# Remodelling a nanobody interface with the phosphocarrier protein HPr

The nanobody covered a largely hydrophobic patch of helices, rimmed by polar and charged loops, on the phosphocarrier protein HPr from Bacillota. All structures and outcomes described here were computed, not measured.

Target sequence: MVEFTTTVGFEEGLHARPAAELVKVCQKALADIKIIKDDLEVNPKSILGILTLGAAHGDKIRILVNGSDENDVAKNLKAFFNK

Starting nanobody, numbered sequentially along the chain: QVQLVESGGGSVQAGGSLRLSCAASGTTSNIEVVGWFRQAPGKEREGVAALLLENGVTYYADSVKGRFTVSLDNAKNTVYLQMNSLKPEDTALYYCAAFAWGRTASGIPRPTIYWGQGTQVTVSA

Backbone model:
Amino acid sequence: MVEFTTTVGFEEGLHARPAAELVKVCQKALADIKIIKDDLEVNPKSILGILTLGAAHGDKIRILVNGSDENDVAKNLKAFFNK
Amino acid sequence: QVQLVESGGGSVQAGGSLRLSCAASGTTSNIEVVGWFRQAPGKEREGVAALLLENGVTYYADSVKGRFTVSLDNAKNTVYLQMNSLKPEDTALYYCAAFAWGRTASGIPRPTIYWGQGTQVTVSA
């Protein structure tokens, strides 16, 4: 299992367009993925999950990746949020 | 403010169909996504279907793909969920949701989620 923290860098937050991109990245993964903001945990393979997170610019999120491709998935997610 | 009112729920036999409606009123210009969630007793709420207003792209939960269709009638500000080939495990309280982007009091853009009251769907074996 890989766990890391990152910051939402999108000026408008995880709104519809970046959420659609994030779900594509997550749906390619074999690993199970959880994204946690404050007390809320979501499955980012669902765009509705991503959107209910309510993440704004500057919010810190925790990401958990567990599966056979967990290292590649974590690398891709770190790159996604460092834009 | 946005108000969402669901209708169309009810009881059907397995294999049947229902069409849910979600009428939106109020200020809808900043809504980017509309969708449907459901919650069965003793389970967590799950996303069922979403429609992105910008380009009309739709998303579905794996458990409902090929059976459910989300659509929008812009003239009526109404979102629909057509549910076909219903199964007992589809039994749940179904909620319409609208995702809007607007600024908080601090000026930071943050999503606001508007929820309907829910409409019950019950599917008998």

HPr Ile47, Leu48, Leu51 and Thr52 formed the centre of the patch, with His15, Ala16 and Arg17 alongside. All three nanobody binding loops (CDRs) touched HPr, as did framework Phe37. Each round made replacements in the current lead, initially the starting nanobody, and was judged against it. Residues belong to the nanobody unless assigned to HPr, the target.

## Round 1: E32D/V33N/A50G/F99L

With E32D/V33N/A50G/F99L, computed binding fell sharply, and no reliable pose emerged. Val33 had touched HPr Ala16 and Leu51, while Phe99 had covered HPr Leu48, Leu51 and Thr52. Polar asparagine and smaller leucine probably suited this greasy surface less well.

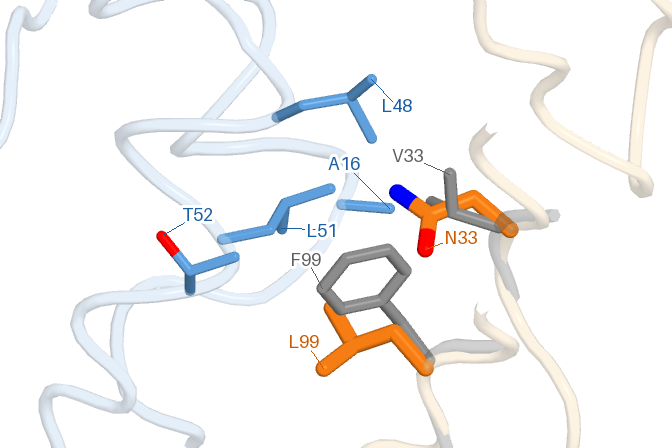
F99L/V33N overlaid on the earlier pose near HPr Ala16, Leu48 and Leu51, with old side chains gray, new ones orange and target residues blue. Here and below, any dashes link polar atoms that lie close in one sampled model; only those that persist from model to model count as bonds in the text.

## Round 2: E32Y/V33I/W101V/P111Y

The modelled interface deteriorated badly with E32Y/V33I/W101V/P111Y, leaving the pose uncertain. Glu32 had hydrogen-bonded to HPr His15 and the target's Ala16 backbone, and Trp101 had lain against HPr Leu14, His15 and Leu51. Tyrosine may have missed those bonds, and valine offers far less surface than tryptophan.

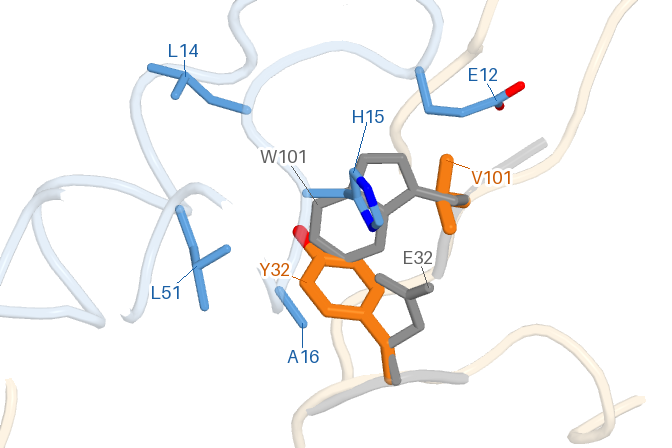
E32Y/W101V overlaid on the earlier pose near HPr His15, Ala16 and Leu51.

## Round 3: L52V/E54R/F99Y/R110K

L52V/E54R/F99Y/R110K sent computed binding far down, with no dependable placement. Glu54 had formed a salt bridge with HPr Arg17, so reversing its charge plausibly caused repulsion. Tyr99 also brought a hydroxyl to a largely nonpolar site.

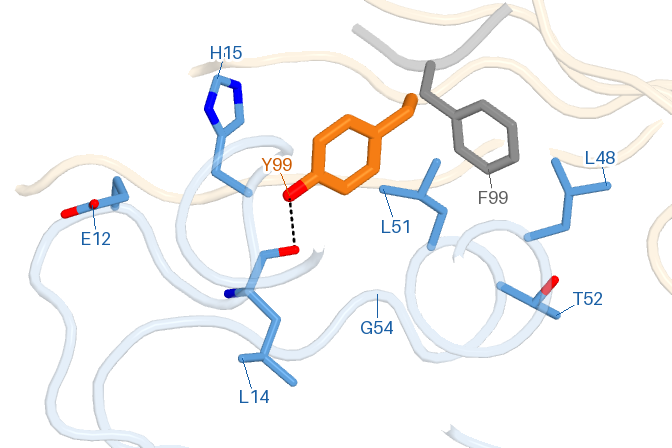
F99Y beside HPr Leu48, Leu51 and Thr52.

## Round 4: A50V/E54P/Y59Q/R110D

Computed binding dropped steeply with A50V/E54P/Y59Q/R110D, and the pose was unresolved. The replacements removed the salt-bridge partners of HPr Arg17 and Asp59, along with the Tyr59 ring that had rested on HPr Val23 and Ile47. Asp110 may also have repelled the target's aspartate.

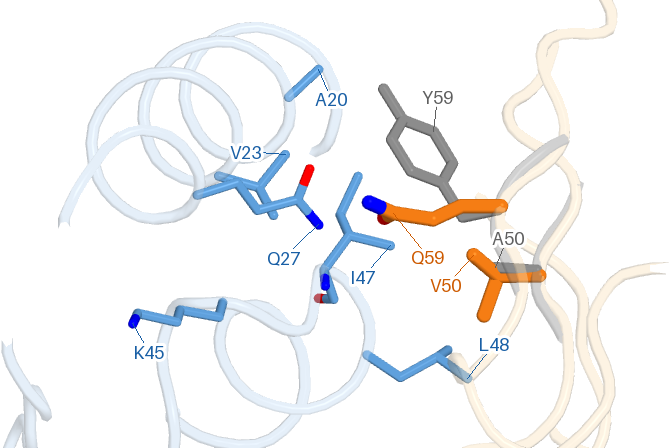
Y59Q/A50V overlaid on the earlier pose near HPr Val23, Ile47 and Leu48.

## Round 5: V33M/Y59S/W101S/I108T

V33M/Y59S/W101S/I108T made the modelled interface much worse, and the nanobody could not be placed reliably. Serines probably could not cover the surfaces that Tyr59 and Trp101 had buried around HPr Ile47 and His15, respectively.

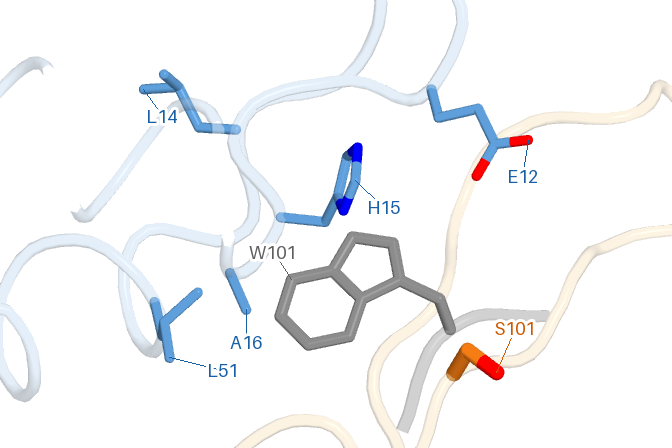
W101S beside HPr Leu14, His15 and Leu51.

## Round 6: A50V/L52F/Y59L/R110Y

Computed binding went down with A50V/L52F/Y59L/R110Y, so the starting nanobody remained the current lead. In a shifted pose, position 52 traded HPr Ile47 for Ala16, Ala20 and Leu51. Tyr110 lost the arginine's salt bridge to HPr Asp59 and hydrogen bond to the HPr Gly54 backbone, and Val33 lost its contacts. These losses may have outweighed new hydrogen bonds to HPr Gln27.

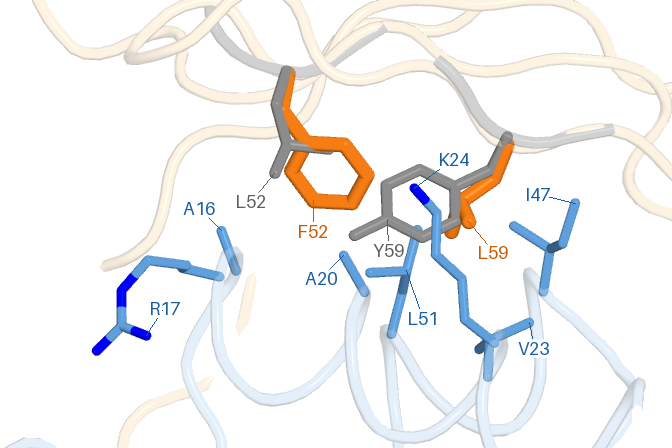
Y59L/L52F near HPr Ala20, Val23 and Ile47, with the old binder overlaid on the new pose.

## Round 7: L52F/G102S/P109Y/P111L

The modelled interface improved with L52F/G102S/P109Y/P111L, and all four replacements entered the current lead. Where Leu52 had touched only HPr Ile47, Phe52 also reached the target's Ala16 and Leu51, although Glu32 and Val33 let go of that alanine. Tyr109 and Leu111 kept the prolines' contacts with HPr Glu12 and Gly54, and Ser102 had no stable partner. The broader ring plausibly filled the space between the helices better, but it was not tested alone.

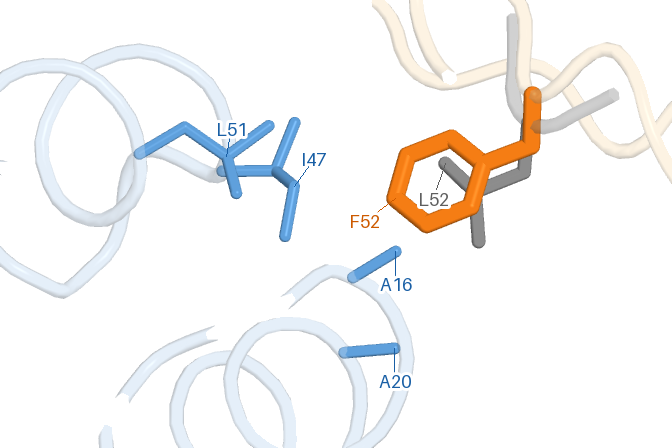
L52F beside HPr Ala16, Ala20, Ile47 and Leu51.

## Round 8: A50S/F52L/Y59N/I113N

A50S/F52L/Y59N/I113N lowered computed binding greatly. Leu52 merely grazed HPr Ala16, while Asn59 and Asn113 gave up contacts with HPr Ile47 and Thr52. Glu32 regained its backbone hydrogen bond and Glu54 paired with HPr Arg17, apparently too little to offset the lost hydrophobic packing.

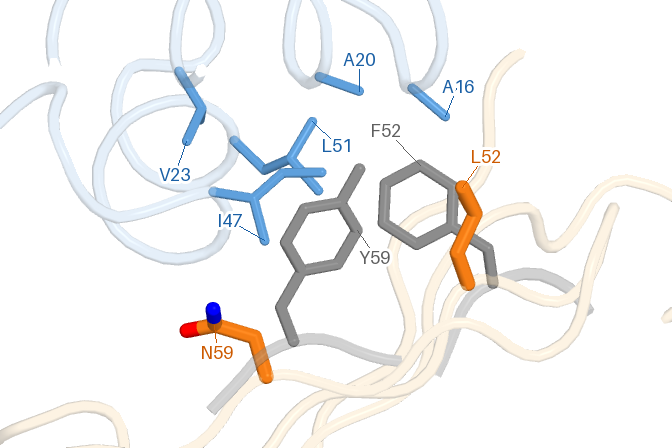
F52L/Y59N beside HPr Ala16, Val23 and Ile47.

## Round 9: E32D/V57I/A105R/Y109R

Under E32D/V57I/A105R/Y109R, the modelled interface deteriorated severely. Asp32 still hydrogen-bonded to HPr His15 and Arg109 still touched HPr Glu12, though Trp101 lost HPr Leu51. These modest changes do not explain so large a decline.

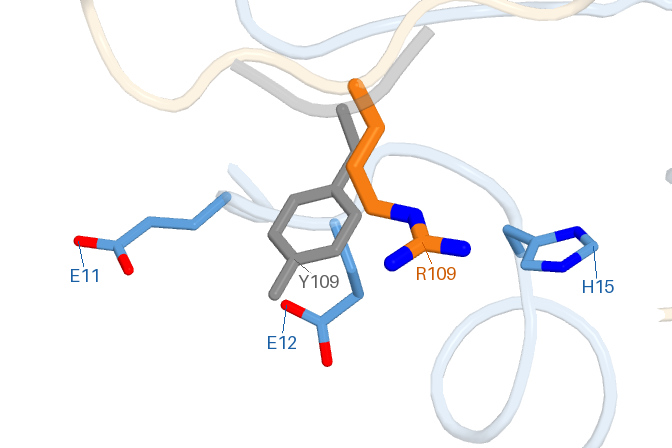
Y109R beside HPr Glu11, Glu12 and His15.

## Round 10: F52L/Y59F/F99V/G107S

A large fall in computed binding followed F52L/Y59F/F99V/G107S. Phe59 extended its reach to HPr Ala20, Val23 and Lys24, but Leu52 made only glancing contacts and Val99 lost HPr Leu48 and Thr52. Gains at the edge seemingly could not repay thinner packing at the centre.

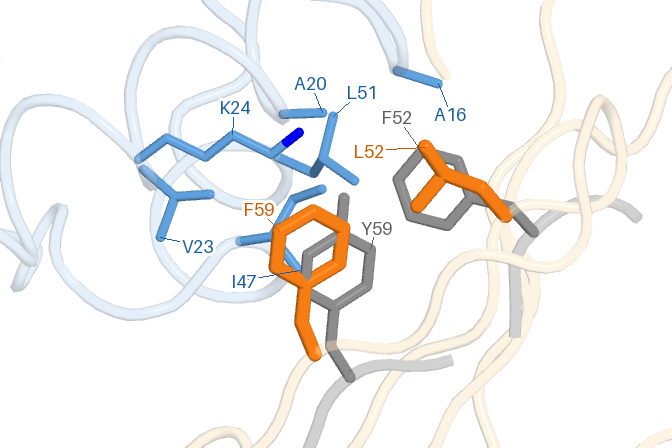
Y59F/F52L beside HPr Ala20, Val23, Lys24 and Ile47.

## Round 11: V33T/F99T/R103Y/I113D

V33T/F99T/R103Y/I113D caused a steep deterioration in the modelled interface, without a trustworthy pose. Val33, Phe99 and Ile113 had together covered HPr Leu48, Leu51 and Thr52. Burying polar or charged groups there probably cost too much, since they must shed water.

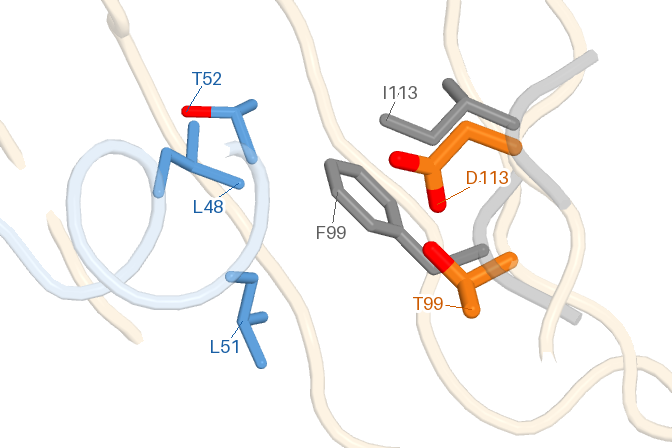
F99T/I113D overlaid on the earlier pose near HPr Leu48, Leu51 and Thr52.

## Round 12: F52L/F99L/R103H/Y109L

With F52L/F99L/R103H/Y109L, computed binding went down. Leu52 had no lasting contact, and Leu99 kept only HPr Leu51. Leu109 added HPr His15 and Arg110 paired with HPr Asp59, perhaps softening the loss of the central rings.

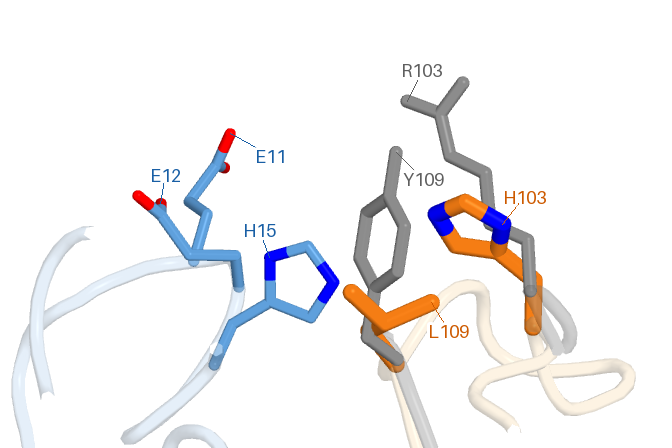
Y109L/R103H beside HPr Glu11, Glu12 and His15.

## Round 13: Y59L/F99I/G107L/I108L

Y59L/F99I/G107L/I108L cut computed binding drastically and left the placement in doubt. Tyr59 had met HPr Ile47, and Phe99 the neighbouring target leucines. Every new side chain was hydrophobic, suggesting that shape mattered too, whether of those rings or of the loop at Gly107.

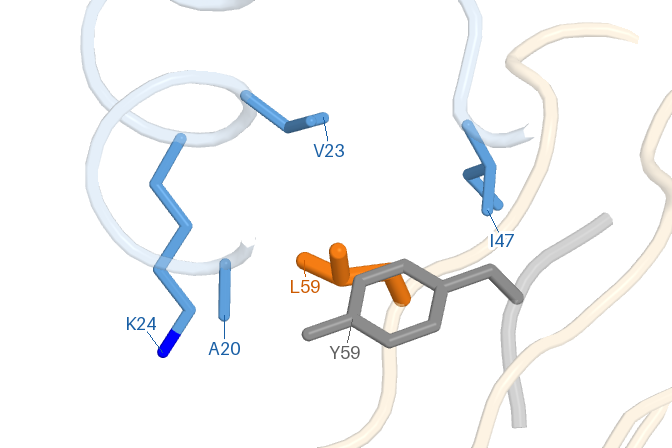
Y59L beside HPr Ala20, Val23 and Ile47.

## Round 14: F52Y/Y59L/I108L/L111I

The modelled interface became far poorer with F52Y/Y59L/I108L/L111I. The nanobody shifted, and Tyr52 exchanged HPr Ile47 for Ala20. Leu59 gained contacts and Trp115 reached HPr Leu48, but Ala50 and Phe99 lost that leucine and Ile113 lost HPr Thr52, probably loosening the centre.

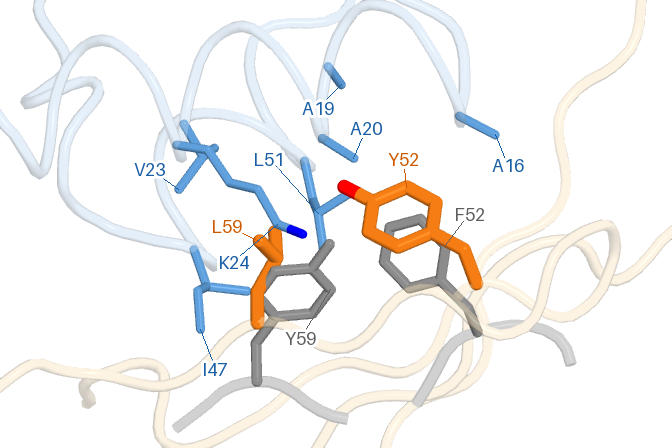
F52Y/Y59L beside HPr Ala16, Ala20, Val23 and Ile47.

## Round 15: E32P/F52Y/Y59D/I113M

Computed binding plunged with E32P/F52Y/Y59D/I113M, and no clear pose remained. Proline lacks the carboxylate that had bonded to HPr His15, and Asp59 probably put a charge beside nonpolar HPr Ile47.

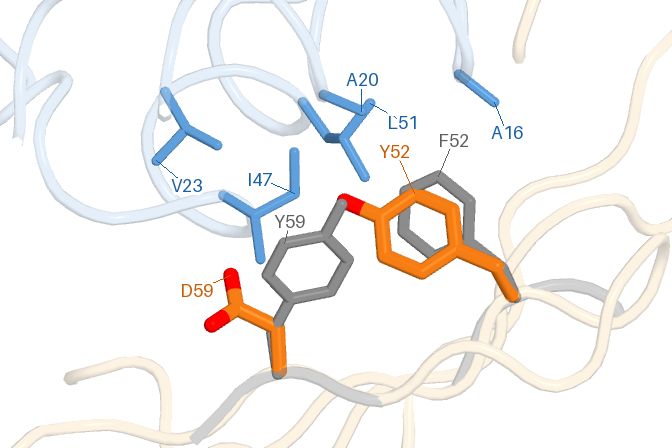
F52Y/Y59D overlaid on the earlier pose near HPr Val23, Ile47 and Leu51.

## Round 16: A50R/F52L/W101Y/I108T

After A50R/F52L/W101Y/I108T, the modelled interface deteriorated greatly and its geometry was uncertain. Small Ala50 had sat against HPr Leu48, where a long, charged arginine probably fitted poorly. Both Phe52 and Trp101, which had contacted HPr Leu51, also gave way to smaller residues.

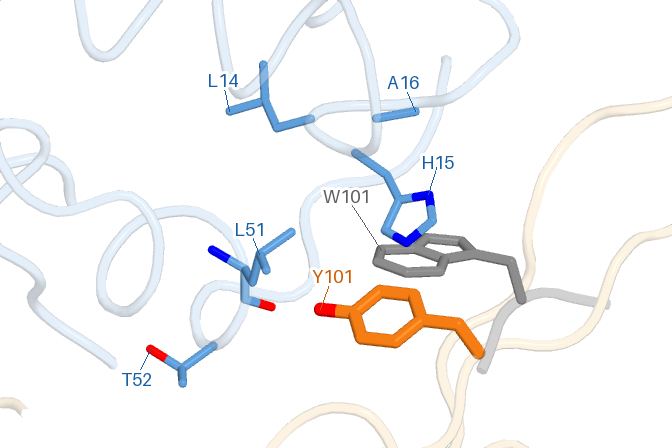
W101Y beside HPr Leu14, His15 and Leu51.

## Round 17: A50Q/Y109L/R110F/I113V

A50Q/Y109L/R110F/I113V drove computed binding far lower, yielding no credible pose. Glutamine may have crowded HPr Leu48. Arg110 had lain against HPr Ala56, near the acidic HPr Asp59, which phenylalanine could not complement.

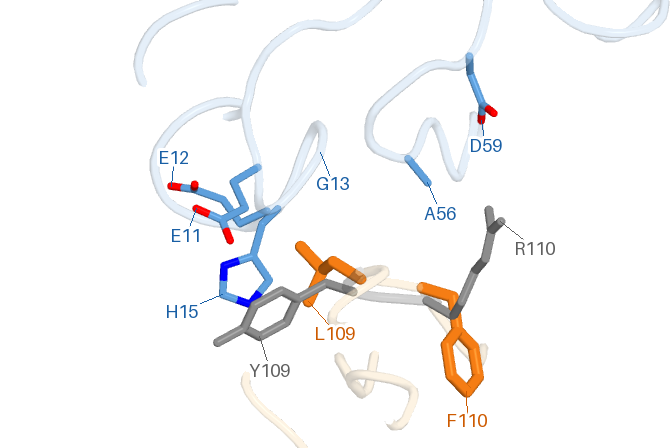
Y109L/R110F overlaid on the earlier pose near HPr Glu12, Ala56 and Asp59.

## Round 18: N30G/V57I/A100E/T112I

Computed binding went up with N30G/V57I/A100E/T112I, and this variant became the current lead. None of these positions held a stable contact with HPr before or after. Elsewhere, Glu32 regained HPr Ala16, including the backbone hydrogen bond, and Arg110 formed its salt bridge with HPr Asp59. Packing was lost between Glu32 and HPr His15, and between Ile113 and HPr Thr52. An indirect effect on loop shape is possible, but the contacts do not identify the cause.

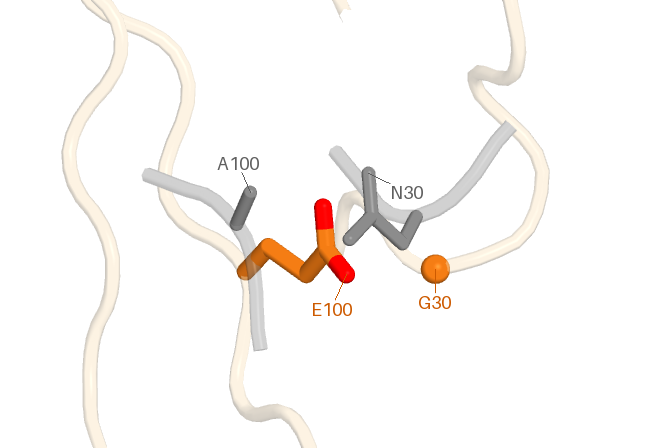
N30G/A100E, with no target residue close enough to be drawn.

## The resulting nanobody

The best design came from round 18 and carried N30G/L52F/V57I/A100E/G102S/P109Y/P111L/T112I. Its computed binding was far above that of the start, and its interface was predicted with confidence.

Final sequence: QVQLVESGGGSVQAGGSLRLSCAASGTTSGIEVVGWFRQAPGKEREGVAALFLENGITYYADSVKGRFTVSLDNAKNTVYLQMNSLKPEDTALYYCAAFEWSRTASGIYRLIIYWGQGTQVTVSA

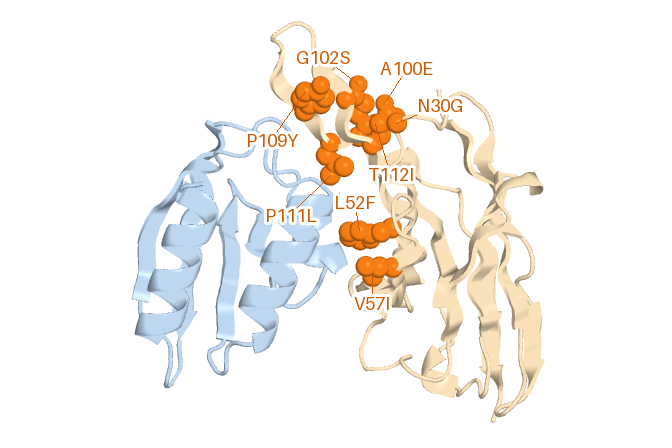
The final complex, with HPr pale blue, the nanobody pale orange and side chains that differ from the start as orange spheres.

## What HPr wants from a binder

The predictions favored aromatic cover over the hydrophobic centre: Phe52 against HPr Ala16, Ala20, Ile47 and Leu51; Phe37 and Phe99 over HPr Leu48 and Thr52; Trp101 against HPr His15 and Leu51; and Tyr59 on HPr Ile47. Small, nonpolar Ala50 and Val33 completed this layer.

At the rim, the favored design matched polar partners, pairing Glu32 with HPr His15 and Ala16, Glu54 with HPr Arg17, and Arg110 with HPr Asp59.

The predictions disfavored variants that shrank the central rings, put polar groups on the hydrophobic patch, enlarged Ala50 or reversed the rim charges. Because replacements always came in groups, each preference for a single position remains an inference.